Researcher: The target is a cistern family PEP-CTERM protein from Sandarakinorhabdus: MAAVPAAAVVPLVNSPITVTSADVGKSFTYLYNGIVNEQNQAGLQAAITFTLTSVVGKTWNFSAAIDNTLSVAPVGGRISSFGFDGNPEIIGATPISGPFGKAVINAGFPQIGGQTTIDFCLTANNNCSGGGGGGVVNGSTATQEFALSFANNITSVVFNHFIVRYQSVTGSGFGNSGIGMGSNDGGFDPGGDPVPEPSSWAMLIAGFGLIGAVARRRQAALA

The starting nanobody, numbered sequentially, is: DVQLVESGGGLVQPGGSLRLSCAYSGSRLLIYRMDWYRQAPGKERELVAGIPGRFSPYADSTNYADSVKGRFTISRDSAKNTVYLQMNSLKPEDTAVYYCNARLKLLGKEYDYWGQGTQVTVSS

Folding the sequences together gives this model.
């Protein structure tokens, strides 16, 4: 009986960020590629901007602005879950609002091996590896609020191994589901002033659009 | 917000070289394309060269205006958050104000930003 080769695994990307309790109001953005059936899928890509909104005791509150508008047609995919590792360890999590209604601790993702888990994941489904509908469809954005719990009152945590799950992938010759590995190339986003409260920061993100449109109009007038 | 600062302009003789720099700050991870434009006196602003960002939601490539192909090279140093325009074999007709332009996409909306420009003068 011939031996079945072990399934290949995709290595996690080492792209850490250190976040401290003094960084409340700061944002950082991870850019995700696309990997379908262990092959790089050009044009399958997304971004998530995380903001530390508050730290209360052992609980660290975040918002995530998920941008699933970045894939290059005809390639696309629905984001069904996202996750990352933490050091110190993330021991619990609570989804507060948004399209990902379930938290999983020590979550499995396909293609990173059956023995490799991610400390924290939010999913639109029952697990972080597959299943049903939901999440953020190709061409859409969403905001997710969530809390992370730690065993102790910490002042610093290193997050790493940022990952997303793509489902309903289109335009790929490799398959119809995959993952994305996140990378960050500059730490915190510039201008990450403290965010006053969740409803106010949502208006601030929309304000980037308005300020950008005004700046473009002013530049056109000067030209 | 994205801020762009051009530098490296100046006076140079025909056949000479200059390297323009465009330092960018702000939402740098969201920039999907950087372009150099130029505007000569009495002329319309024209594209000189462009380069895709670290990622692009569009099928895109580095490109040049026909008038500068083979003489100018656009490049990026992401560690320094800077885009360069190496200008070789300069001609008097390259005299213009050179502008850096950045285009970004944020949560489904597109924006562009301009620097204030740097003067290049090619004269004997």
């Amino acid at each position: 009986m011939a031996a079945v080769p072990a399934a290949a695994v995709v290595p996690l990307v080492n792209s850490p960020i250190t976040v401290t309790s003094a960084d409340v109001g700061k944002s950082f953005t991870y850019l995700y590629n696309g990997i379908v059936n262990e092959q790089n899928q050009a044009g399958l890509q997304a971004a998530i901007t995380f903001t530390l909104t508050s730290v209360v005791g052992k609980t660290w509150n975040f918002s995530a602005a998920i941008d699933n508008t970045l894939s290059v047609a005809p390639v696309g995919g629905r984001i069904s879950s996202f996750g990352f590792d933490g050091n110190p360890e993330i021991i619990g999590a609570t989804p507060i609002s948004g399209p990902f209604g379930k938290a999983v601790i020590n979550a499995g993702f396909p293609q990173i091996g059956g023995q490799t888990t991610i400390d924290f994941c939010l999913t639109a489904n029952n697990n972080c590896s597959g299943g049903g509908g939901g999440g953020v469809v190709n061409g859409s954005t969403a905001t997710q609020e969530f809390a992370l719990s730690f065993a102790n009152n910490i002042t610093s945590v290193v997050f790493n191994h940022f990952i997303v799950r793509y489902q309903s992938v289109t335009g790929s010759g490799f398959g119809n589901s995959g993952i994305g590995m996140g990378s960050n190339d500059g730490g915190f986003d510039p201008g990450g002033d403290p965010v006053p409260e969740p409803s106010s920061w949502a208006m601030l993100i929309a304000g980037f659009g308005l300020i950008g449109a005004v700046a473009r109009r002013r530049q056109a007038a000067l030209a | 917000d994205v801020q762009l600062v051009e530098s490296g302009g100046g006076l140079v003789q025909p056949g000479g070289s200059l390297r323009l720099s465009c330092a960018y700050s702000g939402s740098r991870l969201l920039i999907y394309r950087m372009d150099w434009y130029r505007q000569a006196p009495g002329k319309e602003r024209e594209l000189v060269a462009g380069i895709p960002g670290r990622f692009s939601p569009y099928a895109d490539s580095t490109n040049y205006a026909d008038s500068v192909k083979g003489r100018f090279t656009i490049s990026r140093d992401s560690a320094k958050n800077t885009v360069y325009l190496q200008m070789n074999s300069l001609k008097p007709e390259d005299t213009a104000v050179y502008y850096c332009n950045a285009r970004l996409k944020l949560l489904g909306k597109e924006y562009d930003y301009w620097g204030q420009g740097t003067q290049v003068t090619v004269s004997s």

Modeller: All structures and effects on binding here are computed predictions, not measurements.

Researcher: Do the binder mutations Phe55 to Leu in CDR2 and Leu106 to Arg in CDR3 make it less effective at binding?

Modeller: No, more effective in the prediction, so this becomes the running best. Leu55 keeps phenylalanine's contacts with the target's Leu31 and Gln45 and adds Leu70, a suitably greasy partner. Arg106, like leucine, only grazes the target. The pose also shifts, so neither mutation earns sole credit.

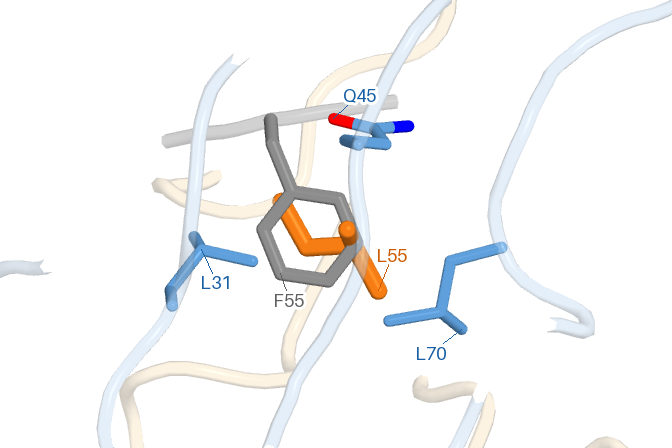
Phe55 to Leu beside target Leu31, Gln45 and Leu70, with the old side chain gray, the new orange and the target blue. Only one of the repeated predictions is pictured each time, with dashes for its possible hydrogen bonds; a bond that most other predictions lack is treated as absent in the text.

Researcher: Which way does affinity move with Pro52 to Gly and Tyr58 to Pro in CDR2?

Modeller: Downward, as modelled. Position 52 makes no steady contact either way, but Pro58 loses tyrosine's contact with the target's Val72. Moving a rigid proline may also reshape the loop.

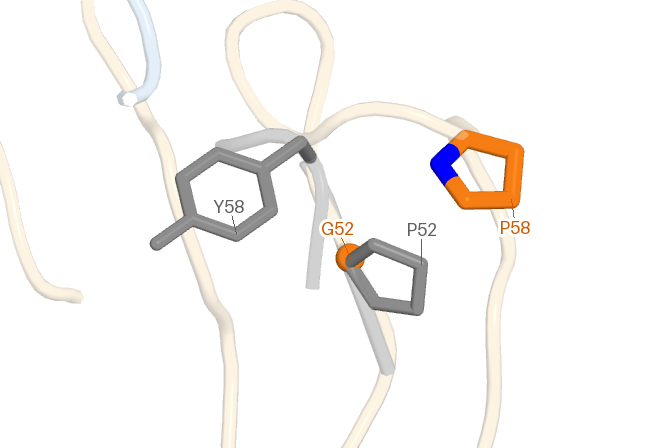
Pro52 to Gly and Tyr58 to Pro, with no target residue close enough to draw.

Researcher: Could Ser27 to Ala and Arg28 to Asn in CDR1 cost the binder some grip?

Modeller: Yes, the predicted grip loosens sharply, leaving no reliable pose. Ser27 only brushes the target's Pro190, while Arg28 forms a salt bridge with its Asp185. Neutral asparagine cannot replace that charge, which may matter in this pose.

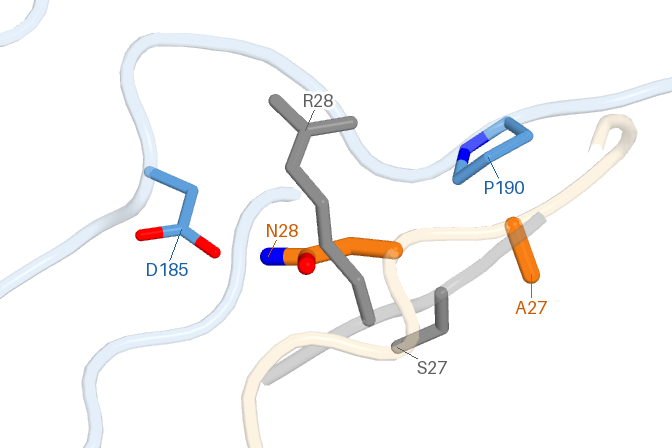
Ser27 to Ala and Arg28 to Asn near target Asp185 and Pro190.

Researcher: Weaker or stronger: the binder with Leu55 to Ile and Ala59 to Gln in CDR2?

Modeller: Stronger, by prediction, and both carry forward. Ile55 keeps the target's Leu31 and Gln45 but gives up Leu70, which the binder's Pro57 picks up. Gln59, longer than the uninvolved alanine, reaches the target's Val72 as Tyr58 leaves it. With contacts traded like this, the cause is unclear.

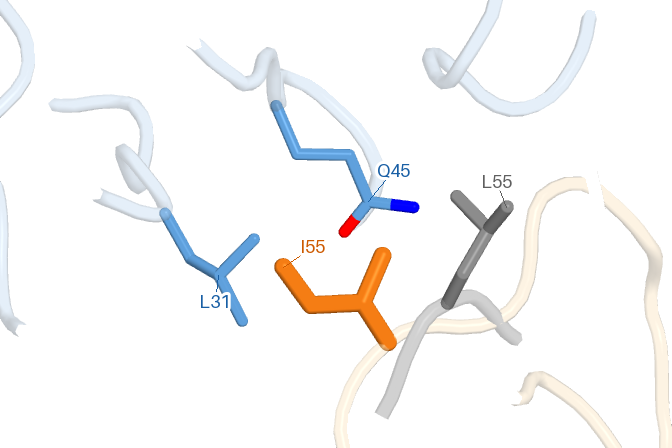
Leu55 to Ile beside target Leu31 and Gln45.

Researcher: Do Arg28 to Asn and Ile55 to Leu make the binder less effective?

Modeller: Yes, it is predicted to be less effective. Arg28 only skims the target in the running best, as does its replacement. Leu55 regains the target's Leu70, but the binder's Pro57 loses it and Leu107 leaves the target's Ala65, perhaps outweighing the gain.

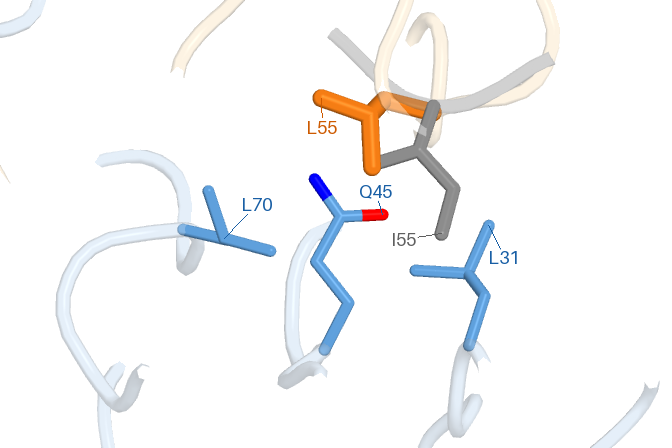
Ile55 to Leu beside target Leu31, Gln45 and Leu70.

Researcher: Where does affinity go with Arg28 to Asn, Ile55 to Leu and, also in CDR2, Pro57 to Trp?

Modeller: Upward in the prediction, making this the running best. Only Trp57 separates it from the previous variant, so that mutation tips the balance. Yet tryptophan merely brushes the target's Leu70 and Val72, whereas proline sits against Leu70. The benefit may be indirect: the binder's Tyr58 now lies against Val72 and hydrogen-bonds to the backbone of Ala73, while its Lys105 meets the target's Thr69.

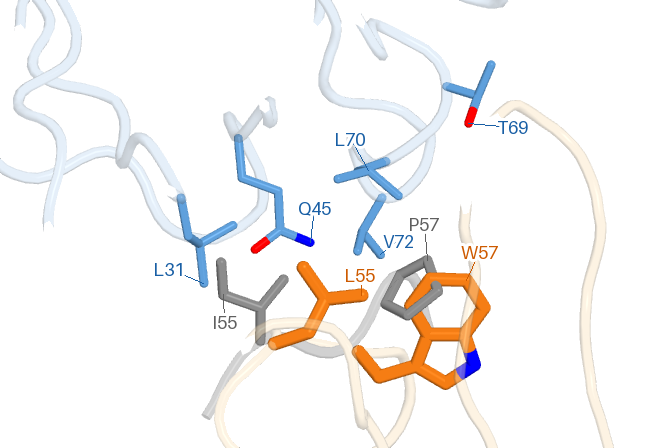
Ile55 to Leu and Pro57 to Trp near target Leu31, Gln45, Leu70 and Val72.

Researcher: Could Arg54 to Ser in CDR2, with Leu107 to Val and Asp112 to Gln in CDR3, cost some grip?

Modeller: Yes, the modelled grip loosens greatly, and no dependable pose emerges. Serine cannot keep Arg54's salt bridge to the target's Asp185, and shorter valine may fit less well than Leu107 against its Asp67 and Thr141. Asp112 makes only glancing contact.

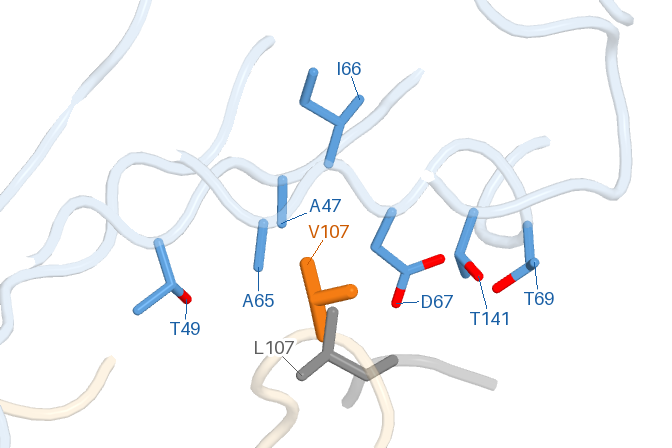
Leu107 to Val near target Ala65, Asp67 and Thr141.

Researcher: Weaker or stronger with Arg103 to Asn and Asp112 to Leu in CDR3?

Modeller: Much weaker, by prediction, with no trustworthy pose. The contacts don't explain it: Arg103 has no steady target partner, and Asp112 just grazes the target's Glu197. They might support the loop's shape.

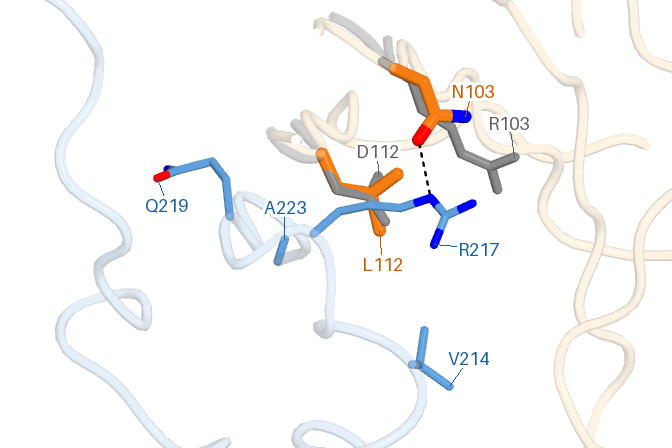
Arg103 to Asn and Asp112 to Leu, with target Val214, Arg217, Gln219 and Ala223.

Researcher: Do Arg54 to Pro and Tyr58 to Asp leave the binder less effective?

Modeller: Yes, far less effective as computed, with its placement uncertain. Proline removes the charge that pairs with the target's Asp185, and small, charged aspartate is probably a poor substitute for an aromatic ring against its Val72.

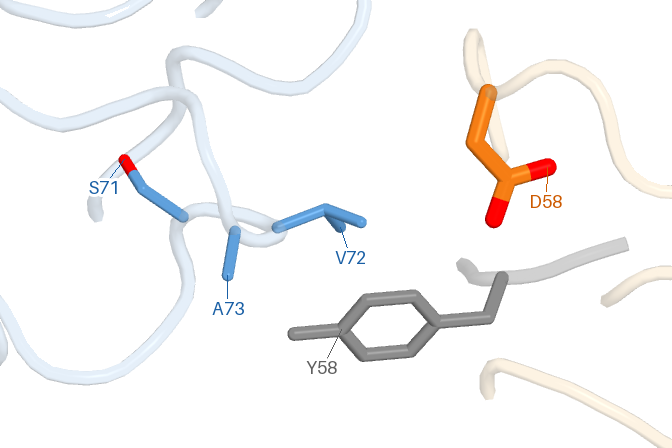
Tyr58 to Asp near target Ser71, Val72 and Ala73.

Researcher: Which direction does affinity take with Arg106 to Asn and Leu107 to Lys?

Modeller: Steeply downward in the prediction, without a credible pose. In the running best, Arg106 forms a salt bridge with the target's Asp193, which asparagine cannot do. Lysine might seem suited to the target's Asp67, but Leu107 hydrogen-bonds there through backbone, and its nonpolar bulk may be what fits.

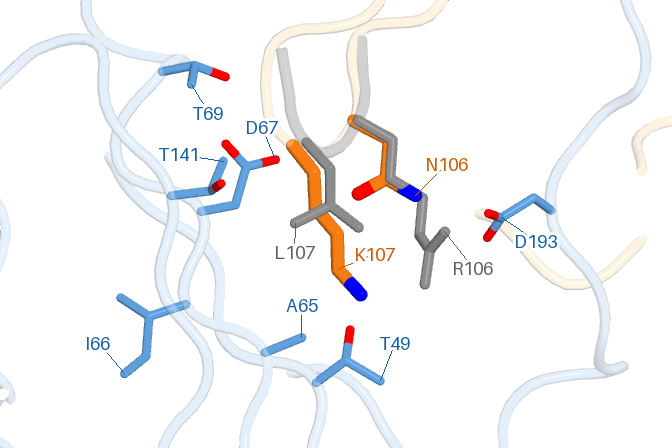
Arg106 to Asn and Leu107 to Lys near target Asp67, Thr141 and Asp193.

Researcher: Could Gly26 to Ile in CDR1 and Tyr113 to Thr in CDR3 loosen the grip?

Modeller: Yes, the predicted grip loosens. Position 26 brushes the target's Pro190 either way. Tyr113 rests on its Pro194 and Val195 and hydrogen-bonds to the Val195 backbone, while threonine, probably too short, makes no steady contact.

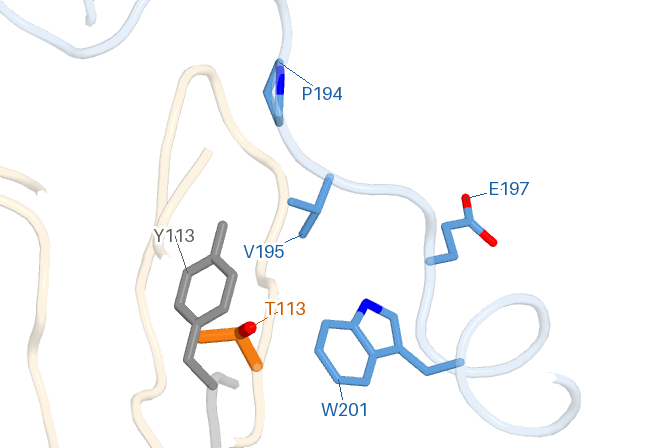
Tyr113 to Thr near target Pro194, Val195 and Glu197.

Researcher: Weaker or stronger with Ser56 to Leu in CDR2 and Arg106 to Leu?

Modeller: Far weaker, as modelled. Leu56 keeps serine's backbone hydrogen bond to the target's Gln45 and adds contacts with Ala42 and Val72. But Leu106 forfeits the Asp193 salt bridge, and the shifted pose takes the binder's Leu55 off the target's Leu31. The added nonpolar contact apparently cannot compensate.

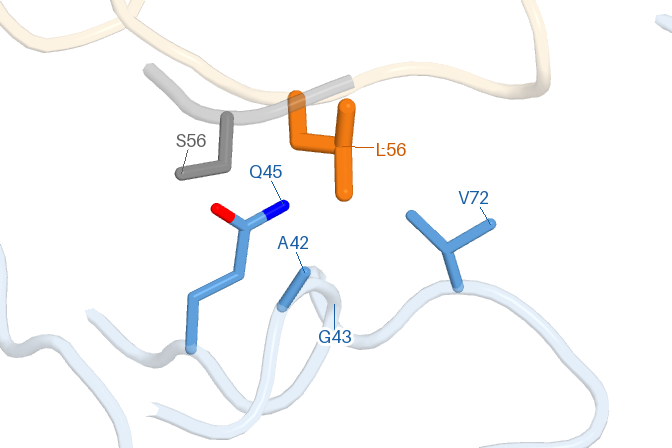
Ser56 to Leu near target Ala42, Gln45 and Val72.

Researcher: Do Arg103 to Leu and Tyr111 to Ile in CDR3 make binding less effective?

Modeller: Yes, much less effective in the prediction. Position 103 has no steady contact before or after. Tyr111 lies against the target's Pro194 and Pro196, and isoleucine holds neither. Aromatic rings stack well on prolines, so hydrophobicity alone may not suffice.

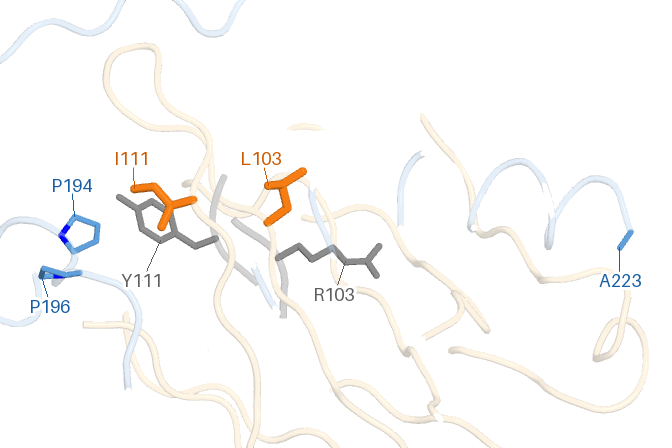
Arg103 to Leu and Tyr111 to Ile, with target Pro194, Pro196 and Ala223.

Researcher: Which way does affinity go with Gly26 to Ile and Tyr111 to Lys?

Modeller: Sharply downward, as computed. Ile26 again just brushes the target. Lys111 loses the target's prolines, and the binder's Tyr113 lets go of the target's Val195. Ile26 with Thr113 fares less badly, suggesting that Tyr111 is the harder tyrosine to replace.

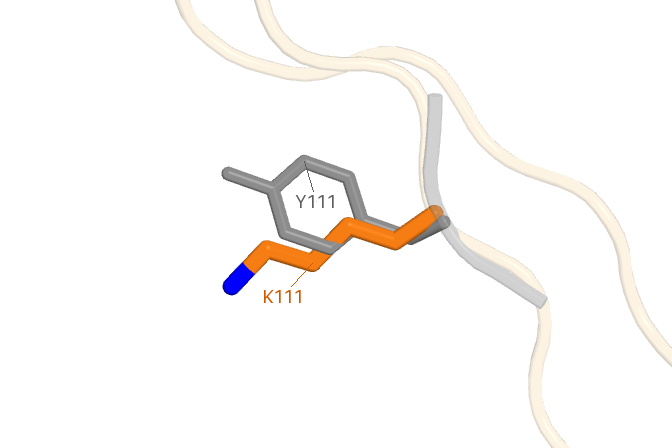
Tyr111 to Lys, with no target residue close enough to draw.

Researcher: Could Arg54 to Pro and Arg106 to Leu cost the binder its grip?

Modeller: Yes, the predicted grip loosens drastically, and no convincing pose remains. Neither replacement is charged, so the loss of the salt bridges to the target's Asp185 and Asp193 is the likely cause.

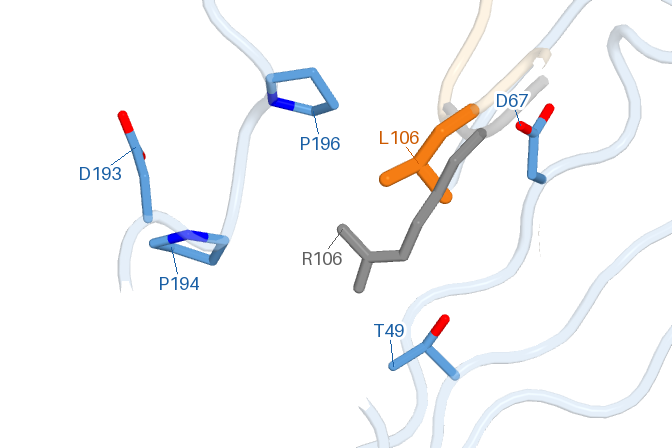
Arg106 to Leu near target Asp67, Asp193 and Pro194.

Researcher: Which design is best overall?

Modeller: The variant carrying Asn28, Leu55, Trp57, Gln59 and Arg106. It is predicted to bind far better than the start, with a moderately confident interface: DVQLVESGGGLVQPGGSLRLSCAYSGSNLLIYRMDWYRQAPGKERELVAGIPGRLSWYQDSTNYADSVKGRFTISRDSAKNTVYLQMNSLKPEDTAVYYCNARLKRLGKEYDYWGQGTQVTVSS

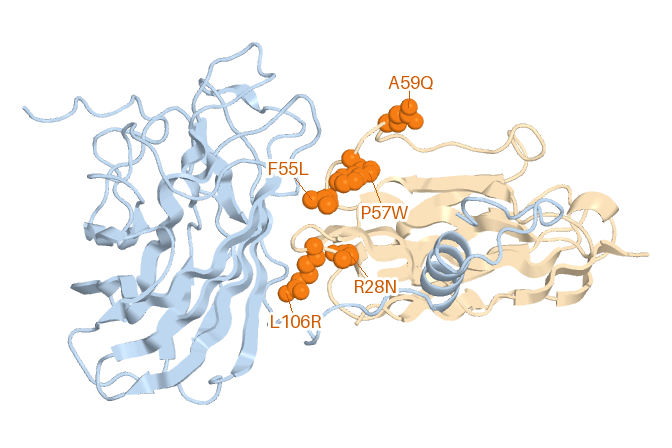
The final complex, with the target pale blue, the binder pale orange and side chains differing from the start as orange spheres.

Researcher: What does this target want from a binder?

Modeller: The predictions favor arginines at binder positions 54 and 106, facing the target's Asp185 and Asp193, and tyrosines at 111 and 113 along its Pro194 to Pro196 stretch. They favor an aliphatic side chain at binder position 55 against the target's Leu31, Tyr58 against its Val72, Leu107 against its Asp67 and Thr141, and tryptophan over proline at 57 in the setting tested.

They argue against removing those charges or rings, or assuming that the binder's Arg103 and Asp112 are free to change because they make little contact. Since mutations come in groups, most of these preferences remain inferences.